# Nanobody mutations against a Nocardia GFA family protein

The target is a GFA family protein from Nocardia sp. NBC_01388.

Target sequence: MDGKFLSSVLGAQQLRSQVDGGCLCGNIRFSATGAPDFPHLCSCEHCQRLSGAPVMSWVSFPSEGFEWTGPGGEPTWFETFPQICRGFCPSCGSTMASKGDEEGLVGVTMMSLDDHTSLVPERQSFRPNAVPWLPIVGAQD

Starting nanobody sequence: QVQLVESGGGLVQAGGSLRLSCAASGSLFEIAERGWYRQAPGKQRELVAAIYYNGKTNYADSVKGRFTLSRDNAKNTVYLQMNSLKPEDTAVYYCNVEGLRSYWGQGTQVTVSS

This is the structural model for those sequences.
């Protein structure tokens, strides 16, 4: 009895589980139908240098159900480590994706999502590289 | 998908040593952050040690000089050598792998008797 009523209400909300996103200029866009996984911040050197910011924000989706939908197709991929690539829009420079990190997953920057308001970073990776003038997310509970 | 298997926990007298191992299976990317966390009863889970792809390490102040973290990339395994153990080190130790997802082992108990 417990799950059946809640499933029908949540099922109506899950019909909107497709998420969309894209770069600043609209050339590179994507859609994802799988569940978002592990919203987090990263302060590693690759993230800092590629963005020019002290942290980047990420969320992962299963590759199944993930599609590039914009007029520019896939982003331009830059290999940052053997077999691991960061994707960016060649028209506007937006850094928006990571692939090759793990089979069956694609990462997108959280700010590339059209609606990112329900995603709260759970952790910050590579904390030793964090700048001392920006508090670590989640450090104070 | 990554699965983590911890081993090497147990009961040891103060001043003794233990070596924890965390073997990862499945696709594992080389740049993942790998480490150990611990949780004592009634306390929050805390970082013990982490190792990065470039060999850099980060240790909690309470374990510096006593614990050493190392990795064997061919075996997809990280090791935590714990020397000069104290009763305060008693906790469940969890290994962690973190990249686009965060993976945790089920934990291994370390008990240090005085």
């Amino acid at each position: 009895m417990d799950g059946k009523f809640l499933s029908s209400v949540l099922g109506a909300q899950q019909l909107r589980s497709q998420v969309d996103g894209g770069c600043l200029c609209g050339n590179i866009r994507f859609s994802a139908t799988g569940a978002p996984d592990f919203p987090h911040l990263c302060s590693c050197e690759h993230c800092q240098r590629l963005s020019g910011a002290p942290v980047m924000s990420w969320v992962s989706f299963p590759s199944e159900g993930f599609e590039w939908t914009g007029p520019g197709g896939e982003p331009t991929w830059f290999e940052t480590f053997p077999q691991i690539c960061r994707g960016f829009c060649p028209s506007c420079g937006s850094t928006m994706a990571s692939k090759g990190d793990e089979e069956g997953l694609v990462g997108v920057t959280m700010m590339s999502l059209d609606d990112h308001t329900s995603l709260v970073p759970e952790r910050q990776s590579f904390r030793p590289n964090a700048v001392p003038w920006l508090p670590i997310v989640g450090a104070q509970d | 998908q990554v699965q983590l298997v911890e081993s090497g926990g147990g009961l040891v007298q103060a001043g003794g040593s233990l070596r924890l191992s965390c073997a990862a299976s499945g696709s594992l990317f080389e740049i993942a952050e790998r480490g150990w966390y611990r949780q004592a009863p009634g306390k929050q889970r805390e970082l013990v040690a982490a190792i990065y792809y470039n060999g850099k390490t980060n240790y909690a102040d309470s374990v510096k000089g006593r614990f050493t973290l190392s990795r064997d990339n061919a075996k997809n395994t990280v090791y935590l050598q714990m020397n000069s153990l104290k009763p305060e080190d008693t906790a469940v130790y969890y290994c962690n792998v973190e990249g686009l997802r965060s993976y945790w082992g089920q934990g291994t108990q370390v008990t240090v008797s005085s």

All structures and binding effects described here are computed predictions, not experimental measurements.

## CDR3 and the target's strands

The first mutant changes Gly99 to Tyr and Arg101 to Leu in CDR3 of the starting nanobody, our initial template, and is predicted to be damaging. Gly99's backbone hydrogen bond to target His40 goes as the binder shifts, and Tyr99 bonds instead to target His46, Thr80 and Arg86. Leu101 gives up arginine's salt bridge to target Asp37 and its packing against Leu105. Those losses may outweigh the new bonds. The template, meaning the best design so far, changes only when a mutant beats it.

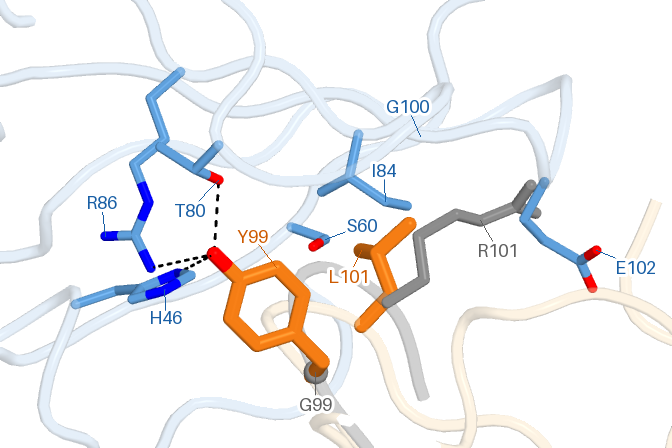
Gly99 to Tyr and Arg101 to Leu near target His46, Ser60, Thr80 and Arg86, with the old binder laid onto the new pose (old side chains gray, new orange, target blue). The close-ups each come from a single predicted structure, whose polar contacts are dashed; the description keeps to bonds found in a majority of the models.

Combining Gly99 to Leu, Leu100 to Lys and Ser102 to Asn is predicted to be severely damaging. Lys100 forms salt bridges with target Asp101 and Glu102, but the binder moves: position 99 loses its bond to target His40, position 102 leaves target Phe38, and binder Glu33 and Tyr52 lose contacts with target Phe126. Matching charges locally seems not to repay the wider disruption.

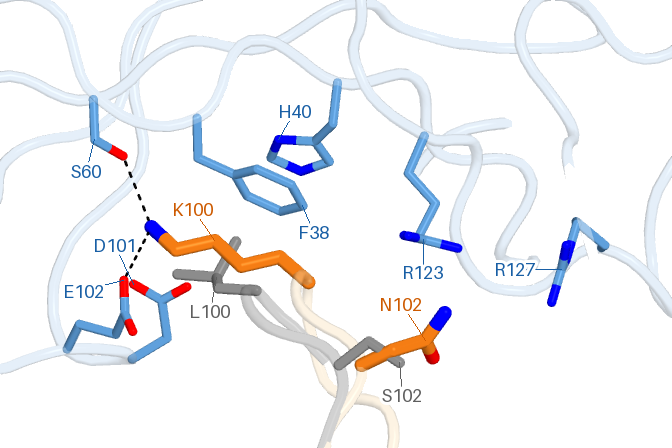
Leu100 to Lys and Ser102 to Asn near target Phe38, Asp101, Glu102 and Arg123, with the old binder laid onto the new pose.

A mutant carrying Asn58 to Met in CDR2, with Leu100 to Ile and Arg101 to Ser, is predicted to be damaging. Met58 reaches target Arg127 as well as Pro128. Ile100 keeps the backbone bond to target Ser60 but trades packing against Asp101 and Gly107 for Leu105. Ser101 offers target Asp37 only a neutral hydrogen bond, so the missing salt bridge is a plausible cost.

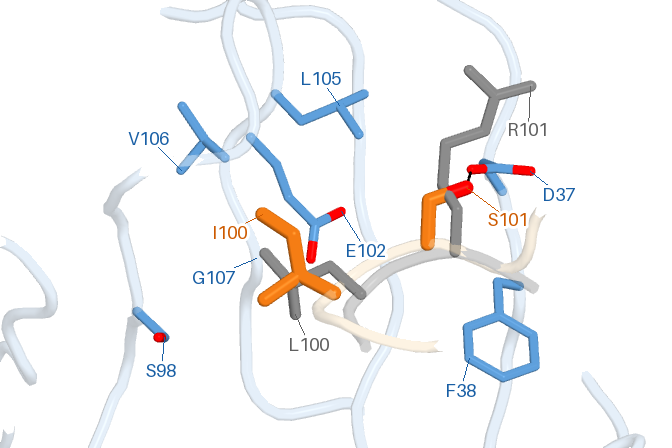
Leu100 to Ile and Arg101 to Ser beside target Asp37, Leu105 and Gly107.

## Around target Phe126, Pro128 and Arg123

On its own, Tyr52 to Ile in CDR2 is predicted to be advantageous, and this mutant becomes the template. Both side chains rest against target Phe126 and Pro128. The gain appears at binder Glu33, which now packs against target Ser125 and Phe126 and bonds to the backbone of Arg127. Probably the smaller hydrophobe still covers this nonpolar patch while letting the target loop settle closer.

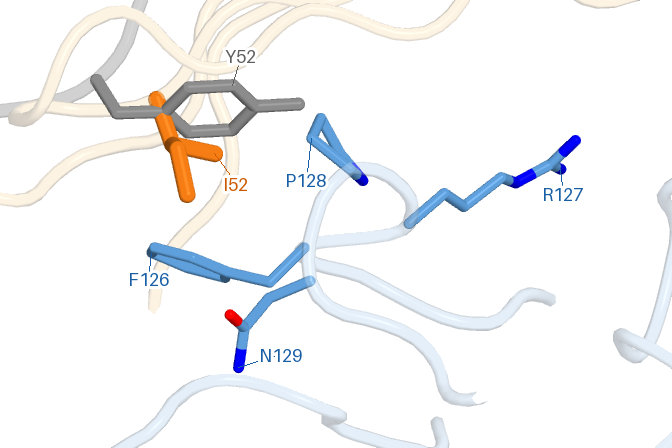
Tyr52 to Ile against target Phe126, Arg127, Pro128 and Asn129.

Changing Ser102 to Tyr in CDR3 is predicted to be damaging. Tyrosine preserves serine's contact with target Phe38 and its hydrogen bond to Arg123, and also lies against that arginine. However, binder Tyr37 stops packing there, and binder Glu33 loses its recent contacts with target Ser125 and Arg127. The ring may crowd its neighbours, at a cost that new bonds from binder Ser27 to target Glu102 do not cover.

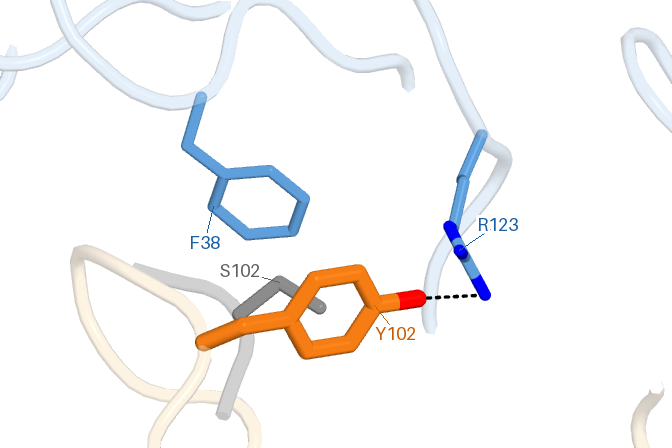
Ser102 to Tyr beside target Phe38 and Arg123.

Lys56 to Leu in CDR2 is predicted to be tolerated, with essentially no change, so the template keeps lysine. A hydrogen bond to target Asn129 disappears, and leucine only grazes that residue and Pro128. The bond seems worth little, perhaps because water can satisfy the same groups.

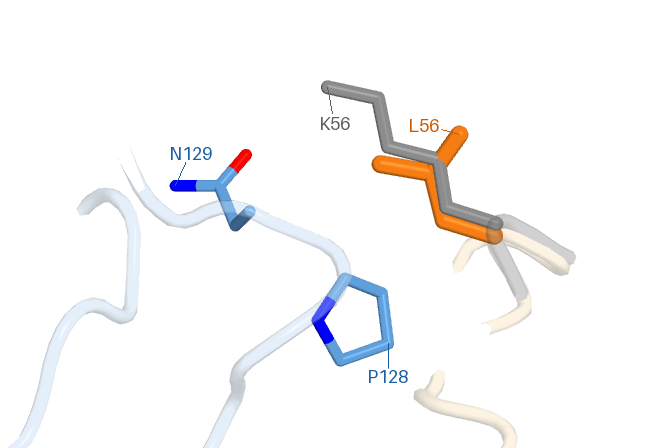
Lys56 to Leu near target Pro128 and Asn129.

Pairing Tyr53 to Thr in CDR2 with Leu100 to Phe is predicted to be highly damaging. In the template, Tyr53 leans on target Phe126, while Leu100 sits against target Asp101 and Gly107 with its backbone bonded to Ser60. The mutant cannot be placed reliably, so lost aromatic packing at 53 and crowding at 100 are only conjectures.

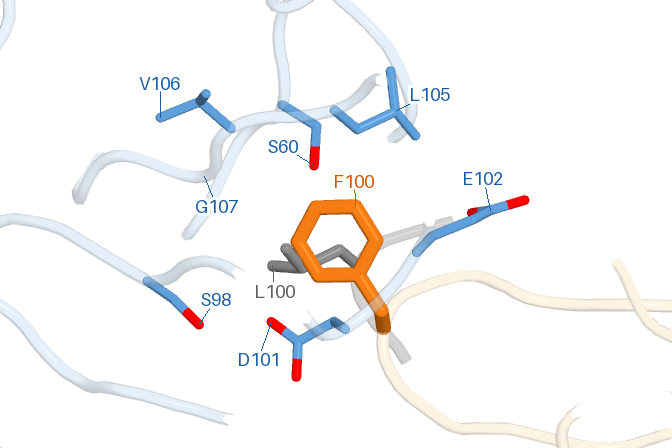
Leu100 to Phe with target Ser60, Asp101, Leu105 and Gly107.

The single mutation Ile52 to Thr is predicted to be damaging. Threonine still meets target Phe126 and Pro128, although binder Asn58 loses touch with target Arg127. Both side chains are beta-branched, which suggests that the larger, wholly nonpolar surface of isoleucine is what suits those two rings.

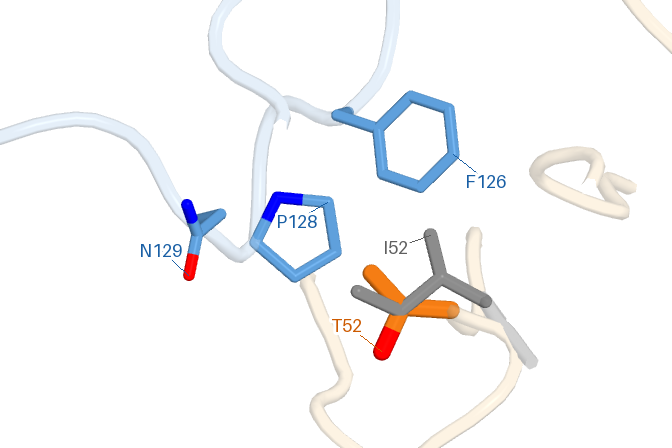
Ile52 to Thr against target Phe126, Pro128 and Asn129.

## CDR1 and the flanks of CDR3

Together, Ile31 to Pro and Ala32 to Leu in CDR1 and Gly99 to Asp are predicted to be severely damaging. Template Ile31 lies against target Phe81 and Ile84, whereas Ala32 just brushes target Phe126, and Gly99 target Phe38 and His40. No dependable complex emerges for the mutant. Proline could distort CDR1, and aspartate adds negative charge near an acidic target loop, but neither is tested alone.

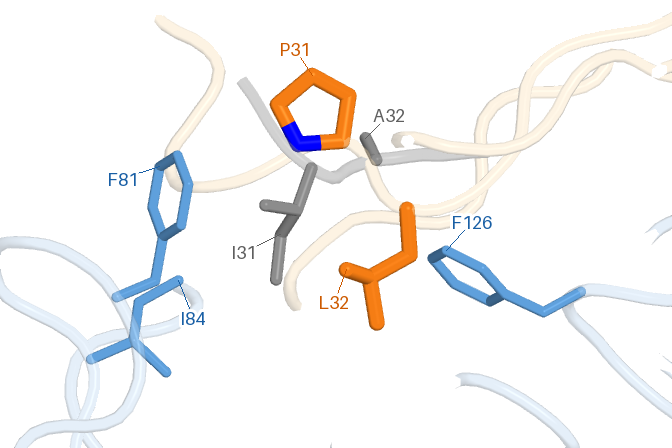
Ile31 to Pro and Ala32 to Leu, laid onto the template's pose, near target Phe81, Ile84 and Phe126.

At the end of CDR3, Tyr103 to Pro is predicted to be very damaging. The tyrosine both packs against and hydrogen-bonds to target Glu102; with proline, the binder's placement becomes uncertain. Proline removes the aromatic side chain and the backbone NH at once, so the cause could be lost contact, altered loop shape or both.

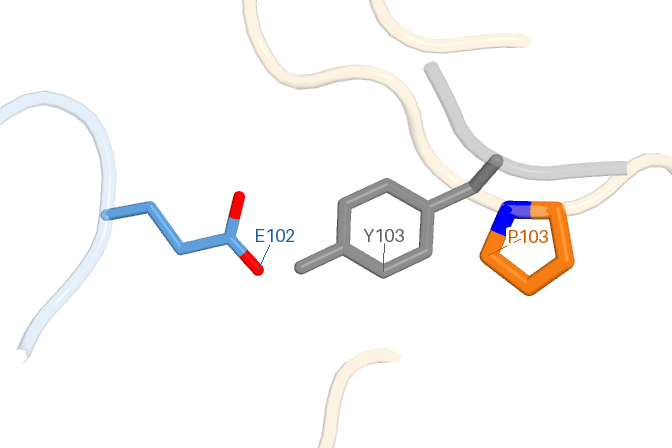
Tyr103 to Pro beside target Glu102.

The mutant with Glu30 to Leu, Arg101 to Pro and Ser102 to Leu is predicted to be strongly damaging. Glu30 has no consistent partner in this template, but Arg101 forms salt bridges with target Asp37 and Glu102, and Ser102 bonds to target Arg123. The new side chains cannot supply such polar interactions. That points toward CDR3, though there is no trustworthy mutant structure to confirm it.

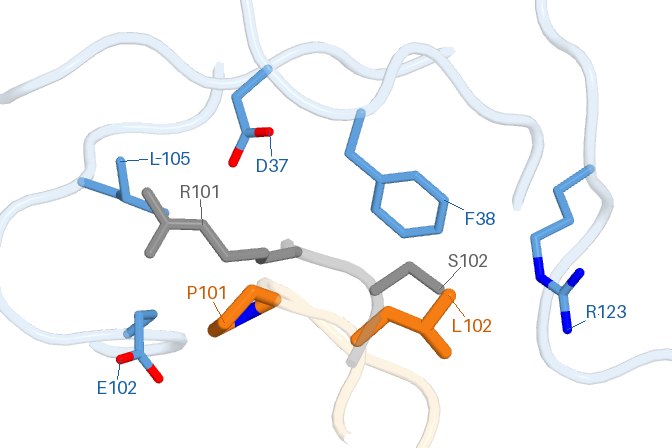
Arg101 to Pro and Ser102 to Leu with target Asp37, Phe38, Glu102 and Arg123.

Making Phe29 to Val in CDR1 alongside Ile52 to Ser is predicted to be damaging. Val29 loses phenylalanine's contact with target Asp101, and Ser52 retains target Phe126 but not Pro128. Either loss could matter; the second agrees with the threonine result in suggesting that position 52 needs enough hydrophobic surface.

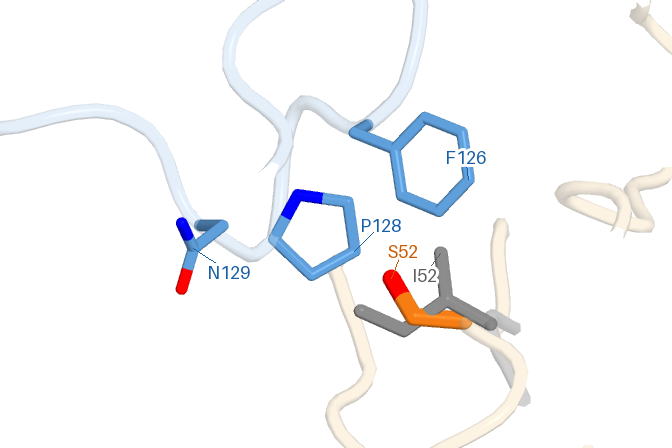
Ile52 to Ser near target Phe126, Pro128 and Asn129.

## Target Phe81, Ile84 and the Glu102 loop

Ile31 to Tyr, together with Gly55 to Asp in CDR2, is predicted to be advantageous, and both enter the template. Tyr31 keeps target Phe81 and Ile84 and extends to Pro82, a nonpolar surface well suited to a broad ring. Elsewhere, hydrogen bonds are both gained and lost. Asp55 finds no regular partner, so tyrosine is the likelier contributor, although the two mutations are not separated here.

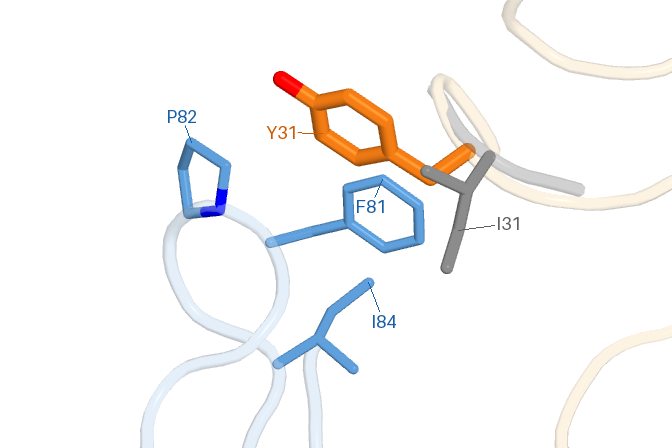
Ile31 to Tyr against target Phe81, Pro82 and Ile84.

Reverting Tyr31 to Ile while adding Ile52 to Thr and Gly99 to Phe is predicted to be damaging. Position 31 loses target Pro82, and Thr52, already unfavorable alone, again brings a hydroxyl to target Phe126 and Pro128. Phe99 reaches target Ile84, where glycine made only glancing contacts elsewhere, but its own effect cannot be read in this company.

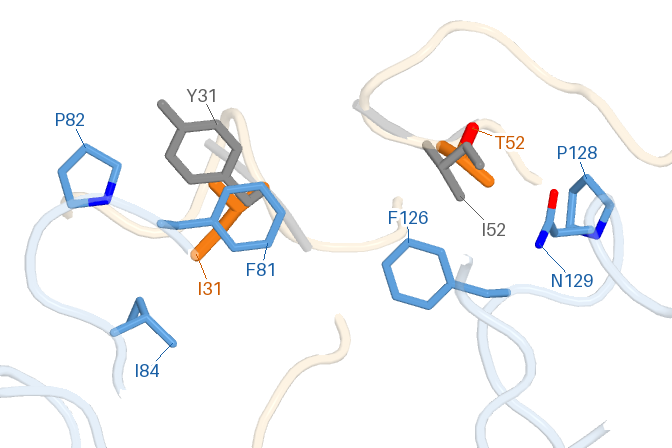
Tyr31 to Ile and Ile52 to Thr with target Phe81, Pro82, Ile84, Phe126 and Pro128.

The combination of Tyr31 to Gly, Leu100 to Ile and Ser102 to Gly is predicted to be severely damaging. The glycines remove the ring covering target Phe81, Pro82 and Ile84 and the side chain beside target Phe38. Isoleucine's branching might also disturb Leu100's backbone bonds to target Ser60 and Glu102. With no reliable placement of the mutant, these are inferences from the template.

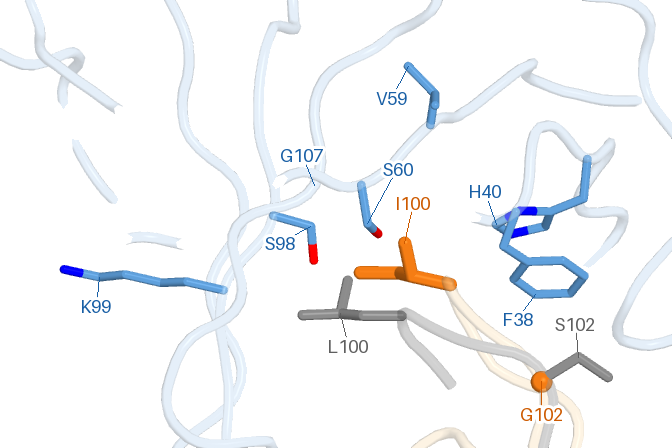
Leu100 to Ile and Ser102 to Gly, laid onto the template's pose, near target Phe38, His40, Ser60 and Gly107.

Introducing Phe29 to Pro, Asn58 to Tyr and Gly99 to Phe is predicted to be advantageous, and all three are carried forward. Pro29 touches target Asp101 as well as Glu102, and Tyr58 adds target Arg127 to Pro128. Phe99 nestles against target Ile84, Glu102 and Phe126, apparently filling space that glycine left open. Binder Glu33 regains its bond to the target Arg127 backbone, while binder Tyr53 leaves target Phe126. Broader packing may explain the gain, but no single mutation can be credited.

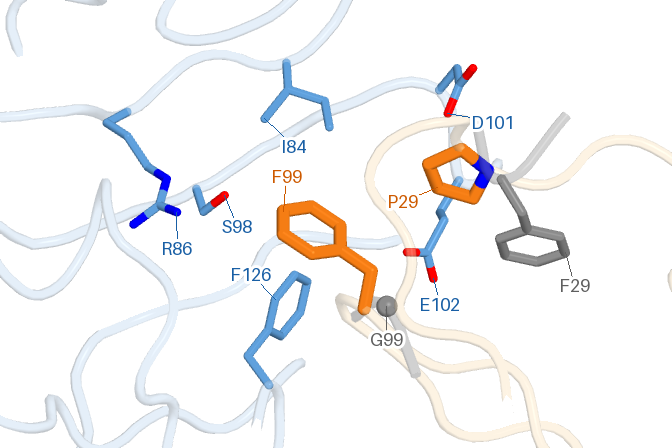
Gly99 to Phe and Phe29 to Pro among target Ile84, Asp101, Glu102 and Phe126.

A mutant with Tyr31 to Ala, Thr57 to His and Ser102 to Pro is predicted to be highly damaging. In this template, Tyr31 contacts target Cys44, His46, Phe81, Ile84 and Phe126, and hydrogen-bonds to His46; alanine keeps only Phe81. Pro102 stays against target Phe38 but loses the bond to Arg123. Position 57, in CDR2, hardly reaches target Pro128 either way, making the other two mutations the likelier causes.

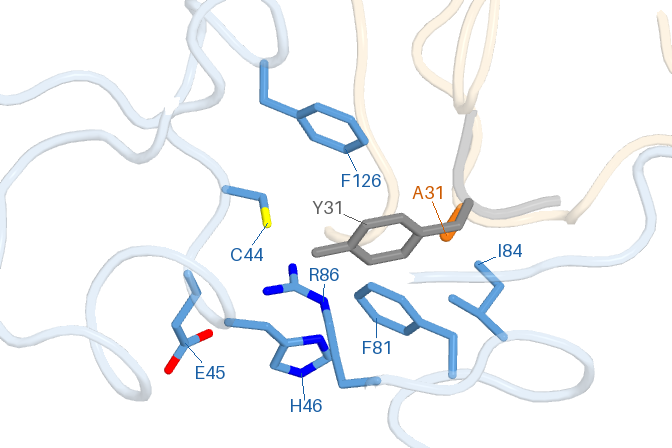
Tyr31 to Ala with target Cys44, His46, Phe81, Ile84 and Phe126.

Tyr31 to Gly with Leu100 to Asp is predicted to be severely damaging. Gly31 merely skims target Phe81 and Phe126. Asp100 loses leucine's backbone bonds and its packing against target Leu105, and brings a negative charge close to target Glu102. A vacated aromatic site and charge repulsion probably both contribute.

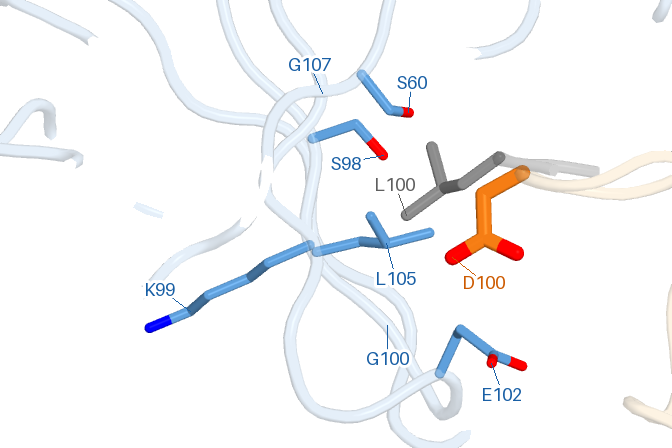
Leu100 to Asp near target Ser60, Glu102, Leu105 and Gly107.

## The interface as a whole

The best design carries Phe29 to Pro, Ile31 to Tyr, Tyr52 to Ile, Gly55 to Asp, Asn58 to Tyr and Gly99 to Phe. Relative to the start, the set is predicted to be strongly advantageous, and the interface is modelled with confidence.

Final nanobody sequence: QVQLVESGGGLVQAGGSLRLSCAASGSLPEYAERGWYRQAPGKQRELVAAIIYNDKTYYADSVKGRFTLSRDNAKNTVYLQMNSLKPEDTAVYYCNVEFLRSYWGQGTQVTVSS

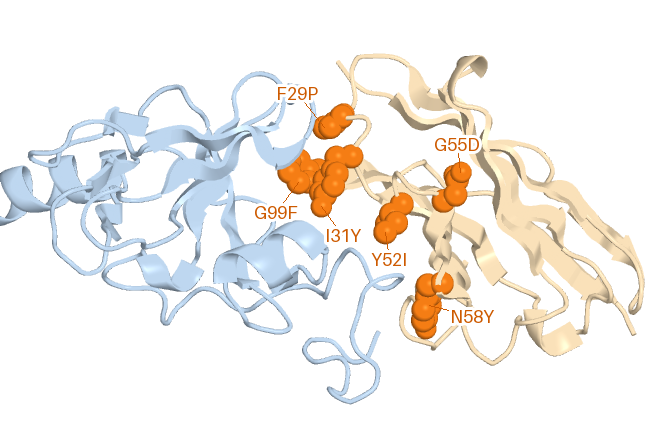
The whole final complex, with the target pale blue, the binder pale orange and side chains that differ from the start as orange spheres.

The predictions favor a binder that covers two nonpolar patches. Target Phe126 and Pro128 prefer a medium-sized hydrophobe at binder position 52, where isoleucine beats both tyrosine and threonine in single mutations. The patch around target Phe81 and Ile84 appears to suit tyrosine at binder position 31, which can also bond to target His46. Binder Phe99, Tyr58 and Pro29 extend the packing, though they are supported only as a group, and bulk at 99 does not guarantee a gain.

Around these patches, the favored designs keep binder Leu100 with its backbone bonded to target Ser60, binder Arg101 paired with target Asp37, a small polar serine at 102, and tyrosine at 103. Binder Glu33 holds the backbone of target Phe126 and Arg127, and binder Glu98 pairs with target Arg123, although neither is tested by mutation.

The predictions argue directly against tyrosine at binder position 102 and proline at 103. From combined mutations, they also discourage shrinking residue 31, replacing Leu100, removing the charge at 101, and putting proline at 101 or 102. New contacts at a mutated site count for little if the binder has to surrender established ones to make them.